Student: A tryptophan sits on a helix at one edge of this site, on a DUF924 domain-containing protein from Pseudomonadota.

The target is: MTSAIDIPEWNAVLDFWFPERCRPDFDVRSHQEYWVWRMRGGADEEIVARFTETAEAAARDELGHWADDPHGRLALIIALDQFPRSIWRDRPT

The starting minibinder is: SLRETVVDIIKSDDPELTDLADRLAAAKTKEEILDLLIEIIEKSKNQFVKSVALFYYYQLIFQ

Co-folded model of the target and the binder:
């Protein structure tokens, strides 16, 4: 058993973005449907609720240790490039 | 870079495709990269690897 402090937060990002990590029956076709749903804003409320602090920390360059593992690097790219599209979709200021 | 990250993930999670990953790392054109990503998607037996390749494919065509 690992504590939340000992589990890299990037696993949560990857499990969210790529559900097939936790659900082996989630295939590429299901991923395409999920991706379209996200692109239409379907996941925006969950991203705001779960990943706003992650996206802000990534933007402040505070998650550099994620890049020690290629899976963490992918999660960091998502947090820098993809999560802001949902977090600030409806709130331009 | 996303390319380097994708290459490293393929080598880690589907090492049977390491030759394809090395070709992806060495690719010189966008067209070559897209063709390799399709081949990776077709050949990989790892659904996560397929989905990561598809993610990179979409980033390239929707820039």

How is each step judged?

Tutor: Against the working design, the best so far. Structures and changes in binding alike come from computer predictions, not laboratory measurements. Replacements are always in the binder, and the residues they touch are the target's.

Student: What does E4→R/Q47→M do? E4 on helix 1 grazes R73, while Q47 on helix 4 touches E20 and hydrogen-bonds to V28's backbone.

Tutor: It scores about level and is not kept. R4 finds no steady partner, and M47, lacking the amide, only brushes E20 and F26. That backbone bond seems dispensable.

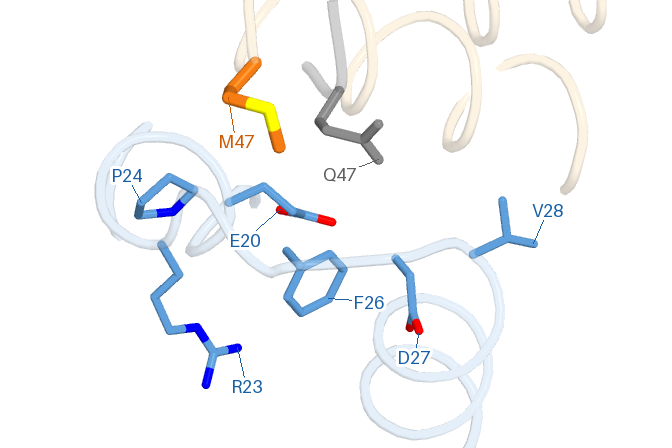
Q47→M near target E20, F26 and V28, with the old side chain gray, the new orange and target residues blue. These views use one predicted model apiece and draw its polar contacts as dashes; the discussion ignores those that don't recur across predictions.

Student: And L2→V/V52→Y? L2 rests on I77, and V52 on F18 and L74.

Tutor: This scores below the start. Both keep their partners and Y52 hydrogen-bonds to R21, but binder F48 loses F18 and H71. The added ring may crowd it.

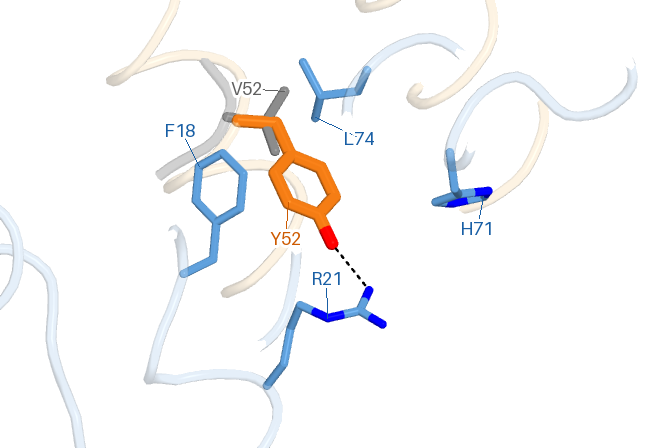
V52→Y beside target F18, R21 and L74.

Student: I9 lies against P70, H71 and L74, sharing that leucine with V52. What about I9→F/V52→I?

Tutor: It scores far below, with no reliable placement of the binder. Extra bulk around target L74 is a possible cause.

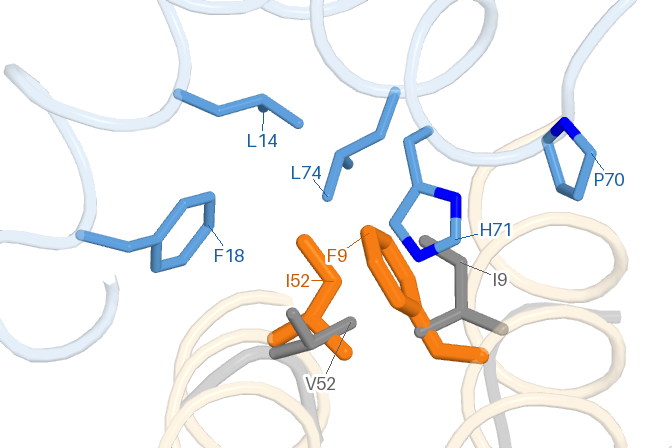
I9→F/V52→I laid onto the earlier pose, near target F18, P70, H71 and L74.

Student: S51→Q/V52→A also changes that valine, plus a serine that touches F18 and H31 and hydrogen-bonds to E20.

Tutor: The result is roughly a tie, so the start stays. Q51 reaches R21, F26 and E20's backbone, perhaps offsetting alanine's thinner contact with F18 and L74.

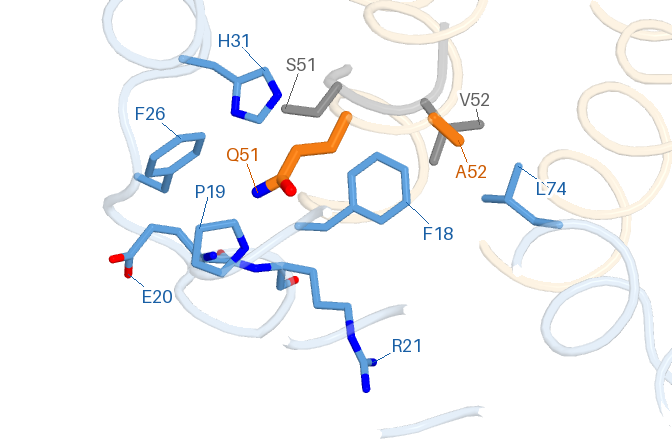
S51→Q/V52→A among target F18, E20, F26 and L74.

Student: Suppose that serine changes through T5→Q/S51→M. T5 hydrogen-bonds to R73 and touches L74.

Tutor: That scores far below the start. Q5 keeps the bond, but M51 settles on F18 and R21, the binder shifts, and its D8 loses a salt bridge to R73. Methionine may favor a different seating.

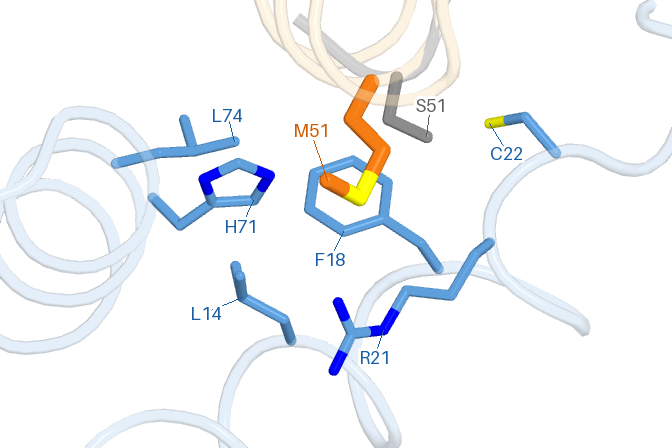
S51→M near target F18 and R21, with the old binder laid onto the new pose.

Student: What about D8→L/D13→F? Besides that bridge, D8 touches P70, and D13 hydrogen-bonds to H71.

Tutor: The pair scores far below, and its docking is uncertain. Hydrophobic side chains cannot make either polar link, which probably matters.

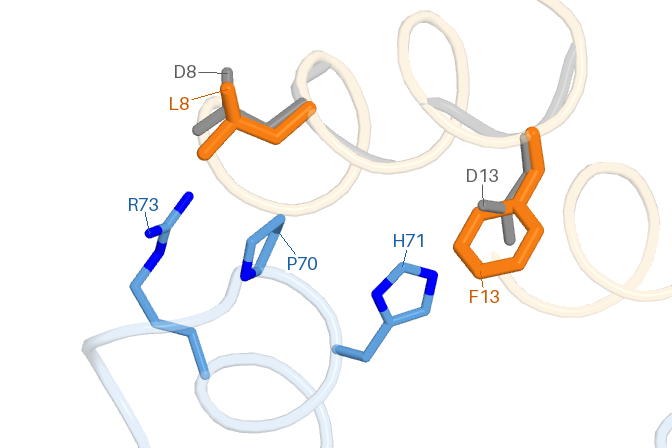
D8→L/D13→F laid onto the earlier pose, beside target P70, H71 and R73.

Student: How does E4→R/Q47→S fare, starting again from E4 near R73 and Q47 on E20 and V28?

Tutor: It scores above the start and becomes the working design. S47 hydrogen-bonds to the backbone of loop residues P24 and D25, and binder K50 and S51 gain F26. Since R4 also accompanied methionine, serine looks responsible, perhaps letting the loop come closer.

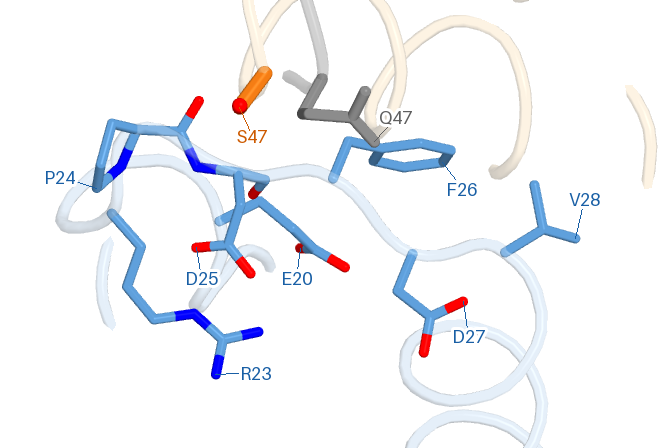
Q47→S beside target E20, P24, D25 and F26.

Student: Then I9→L/S47→R, changing that loop-bound serine and the isoleucine on P70, H71 and L74?

Tutor: It scores below the working design. L9 keeps those partners and R47 still bonds to the loop, but binder K50 and S51 lose F26. Arginine's length may hold them away.

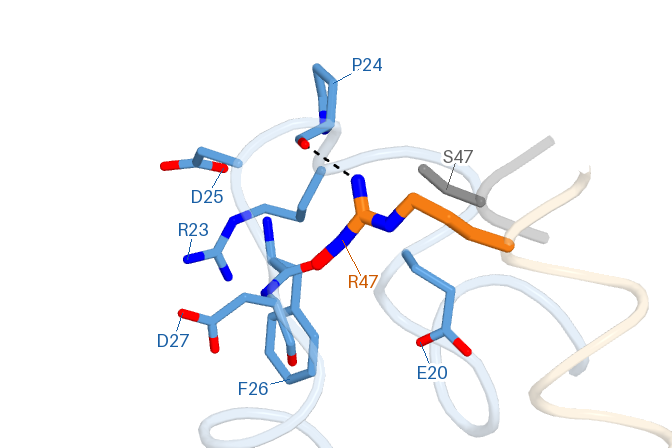
S47→R near target E20, P24 and F26.

Student: And D13→L/S47→Q, where the old residues bond to H71 and the loop backbone?

Tutor: This one scores far below. L13 still touches H71 and Q47 touches E20, but both positions lose their hydrogen bonds, the likely cost.

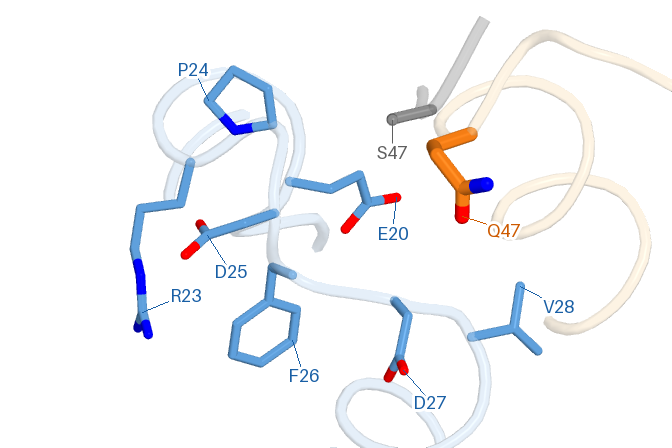
S47→Q near target E20, P24 and D25.

Student: S1 just brushes I77, and D8 pairs with R73. What happens with S1→D/D8→S?

Tutor: The variant scores below the working design. D1 remains peripheral, while S8 keeps P70 without the salt bridge, suggesting that the charge at 8 matters.

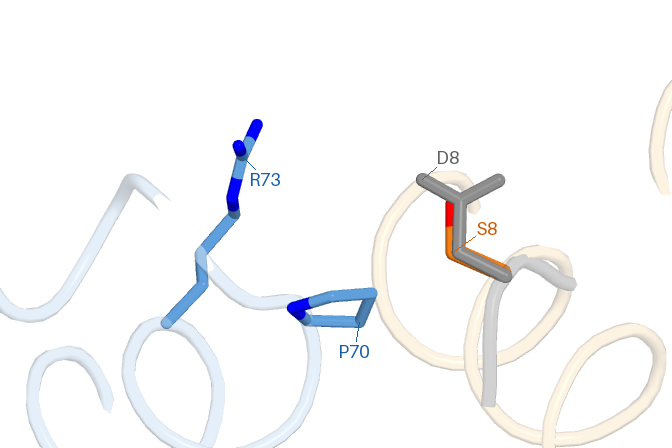
D8→S beside target P70 and R73.

Student: What of S51→F/L54→Y? S51 now touches E20 and F26, and L54 touches H31.

Tutor: Together they score below. F51 spreads over F18, E20, V28 and H31, Y54 makes little contact, and binder S47 loses its loop bonds. Two rings may be too bulky here.

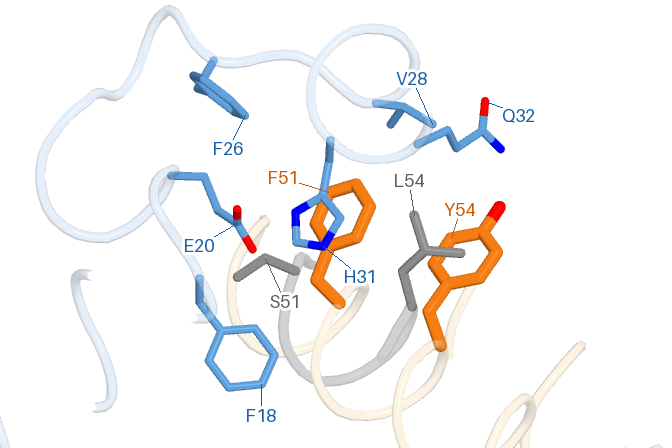
S51→F/L54→Y among target F18, E20, V28 and H31.

Student: And D13→E/L54→G, at the contacts with H71 and H31?

Tutor: That scores below the working design. E13 keeps the H71 hydrogen bond, but G54 has no stable partner. Glycine removes packing and may also loosen the helix.

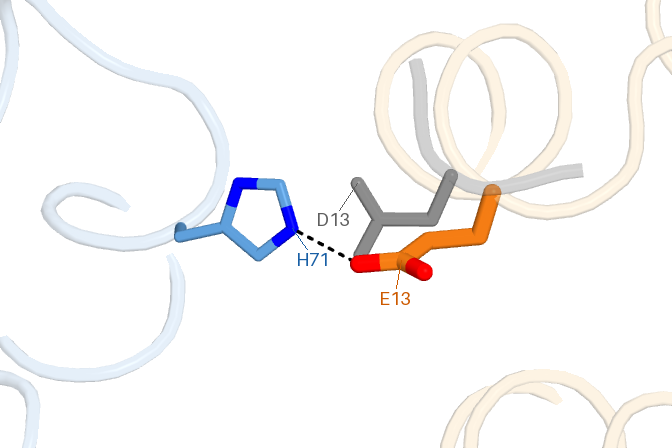
D13→E beside target H71.

Student: How about I9→V/Y58→N? I9 contacts P70, H71 and L74, while Y58 leans on Q32 and the tryptophan, W35.

Tutor: It scores above, and both replacements join the working design. V9 keeps only P70, while N58 hydrogen-bonds to Q32 and still touches W35. Binder L54 gains F26 and Q32, and S47's backbone partners become E20 and R23. Smaller side chains may let the helices settle, though neither replacement can be credited alone.

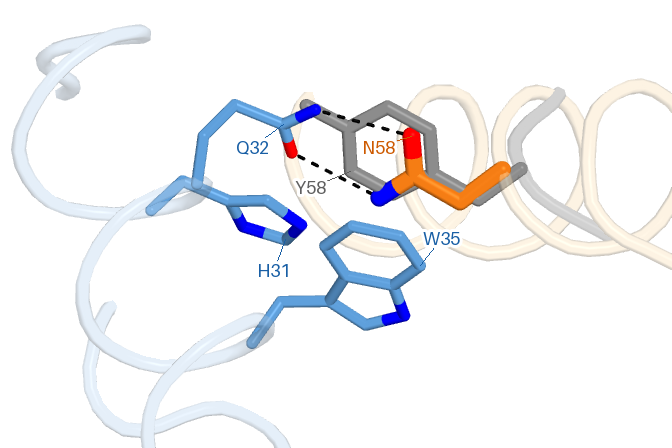
Y58→N beside target H31, Q32 and W35.

Student: With N58 on Q32 and W35, and F62 also on W35, what does N58→R/F62→Y do?

Tutor: It scores below the new working design. Both keep their partners, and binder L54 loses Q32, but the contacts offer no clear explanation.

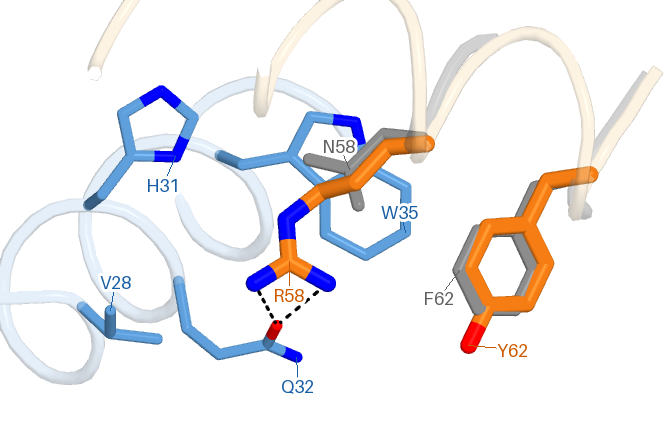
N58→R/F62→Y near target Q32 and W35.

Student: And V9→M/N58→L, changing the valine on P70 and the asparagine bonded to Q32?

Tutor: Those score far below. M9 merely skims P70, H71 and L74, and L58 touches Q32 and W35 without the hydrogen bond. Added length at 9 and lost polarity at 58 could both contribute.

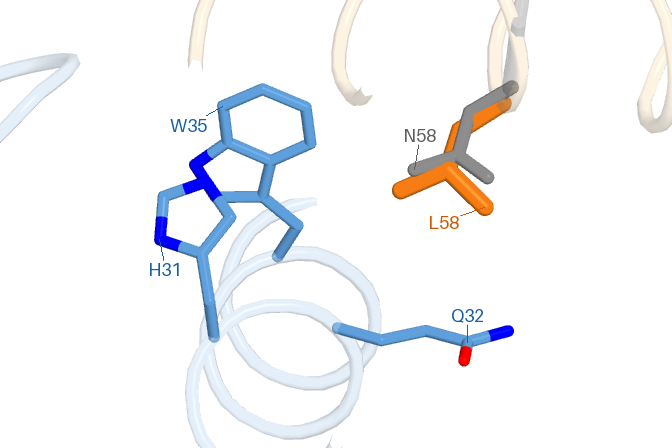
N58→L beside target Q32 and W35.

Student: S1 grazes I77, and K50 rests on F26. What about S1→W/K50→R?

Tutor: It scores far below the working design. W1 covers R73, L76, I77 and L80, and R50 keeps F26, but binder S47 loses both backbone bonds. The extra packing apparently cannot compensate.

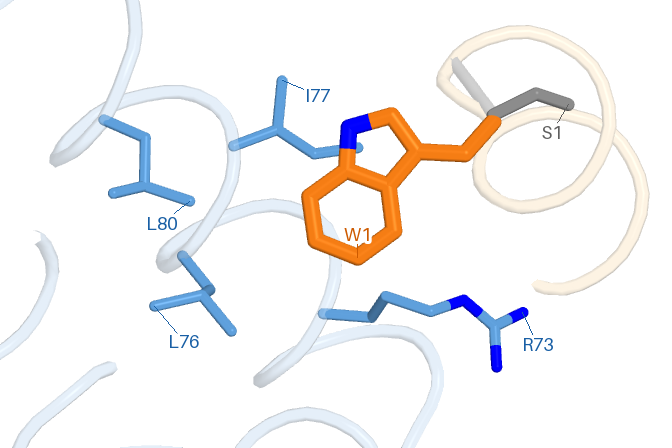
S1→W near target R73, L76, I77 and L80.

Student: How does S47→H/L54→I compare? S47 bonds to the backbone of E20 and R23, and L54 touches F26, V28, H31 and Q32.

Tutor: It scores far below. H47 bonds to F26's backbone instead, I54 keeps only F26 and H31, and binder S51 loses F26. Both new shapes may fit this region less closely.

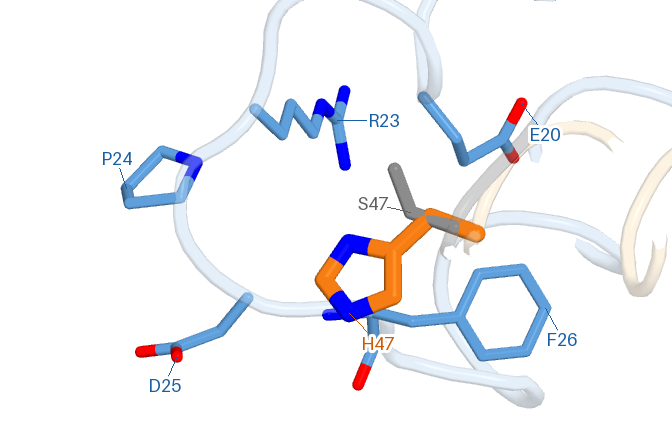
S47→H among target E20, R23, D25 and F26.

Student: And D8→W/S51→N, with D8 on P70 and R73, and S51 on E20 and F26?

Tutor: This pair scores far below the working design. W8 lies on D69, P70 and R73 without a salt bridge, and N51 bonds to E20. Binder T5 and S47 lose their hydrogen bonds, and the polar losses probably outweigh the gains.

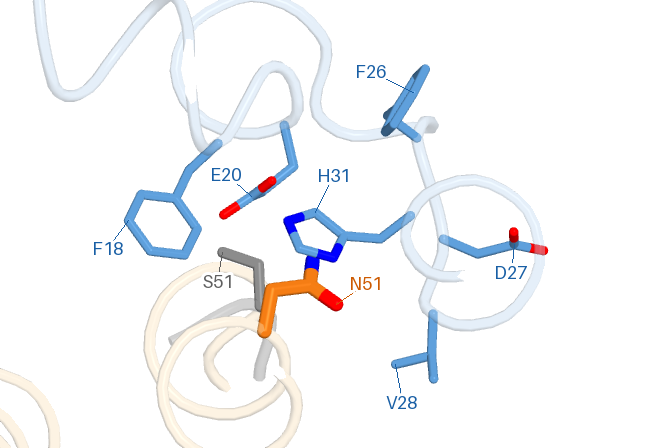
S51→N near target E20, F26 and H31.

Student: Which design comes out best overall?

Tutor: The one carrying E4→R/I9→V/Q47→S/Y58→N. It scores far above the start, and its interface is predicted with confidence.

Its sequence is: SLRRTVVDVIKSDDPELTDLADRLAAAKTKEEILDLLIEIIEKSKNSFVKSVALFYYNQLIFQ

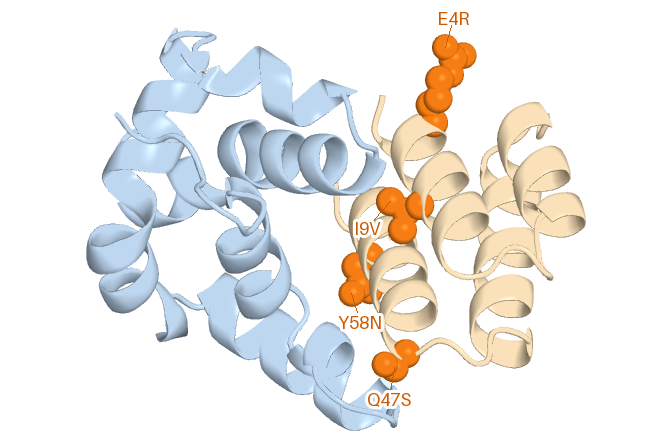
The final complex, with the target pale blue, the binder pale orange and side chains that differ from the start as orange spheres.

Student: So what does this target want from a binder?

Tutor: On helix 1, the predictions favor polar links from T5 and D8 to target R73 and from D13 to H71, with a compact valine at 9. On helix 4, they favor short hydrogen-bonding residues: serine at 47 for the target's backbone and asparagine at 58 for Q32. Hydrophobic packing comes from binder F48, V52 and F55 around target F18, from L54 on F26 and H31, and from F62 on W35, although 48 and 55 are never varied.

The predictions disfavor losing the aspartate at 8 or leucine at 54, and adding hydrophobic bulk at 9, 13, 51 or 52. Because replacements come in pairs, these preferences remain inferences.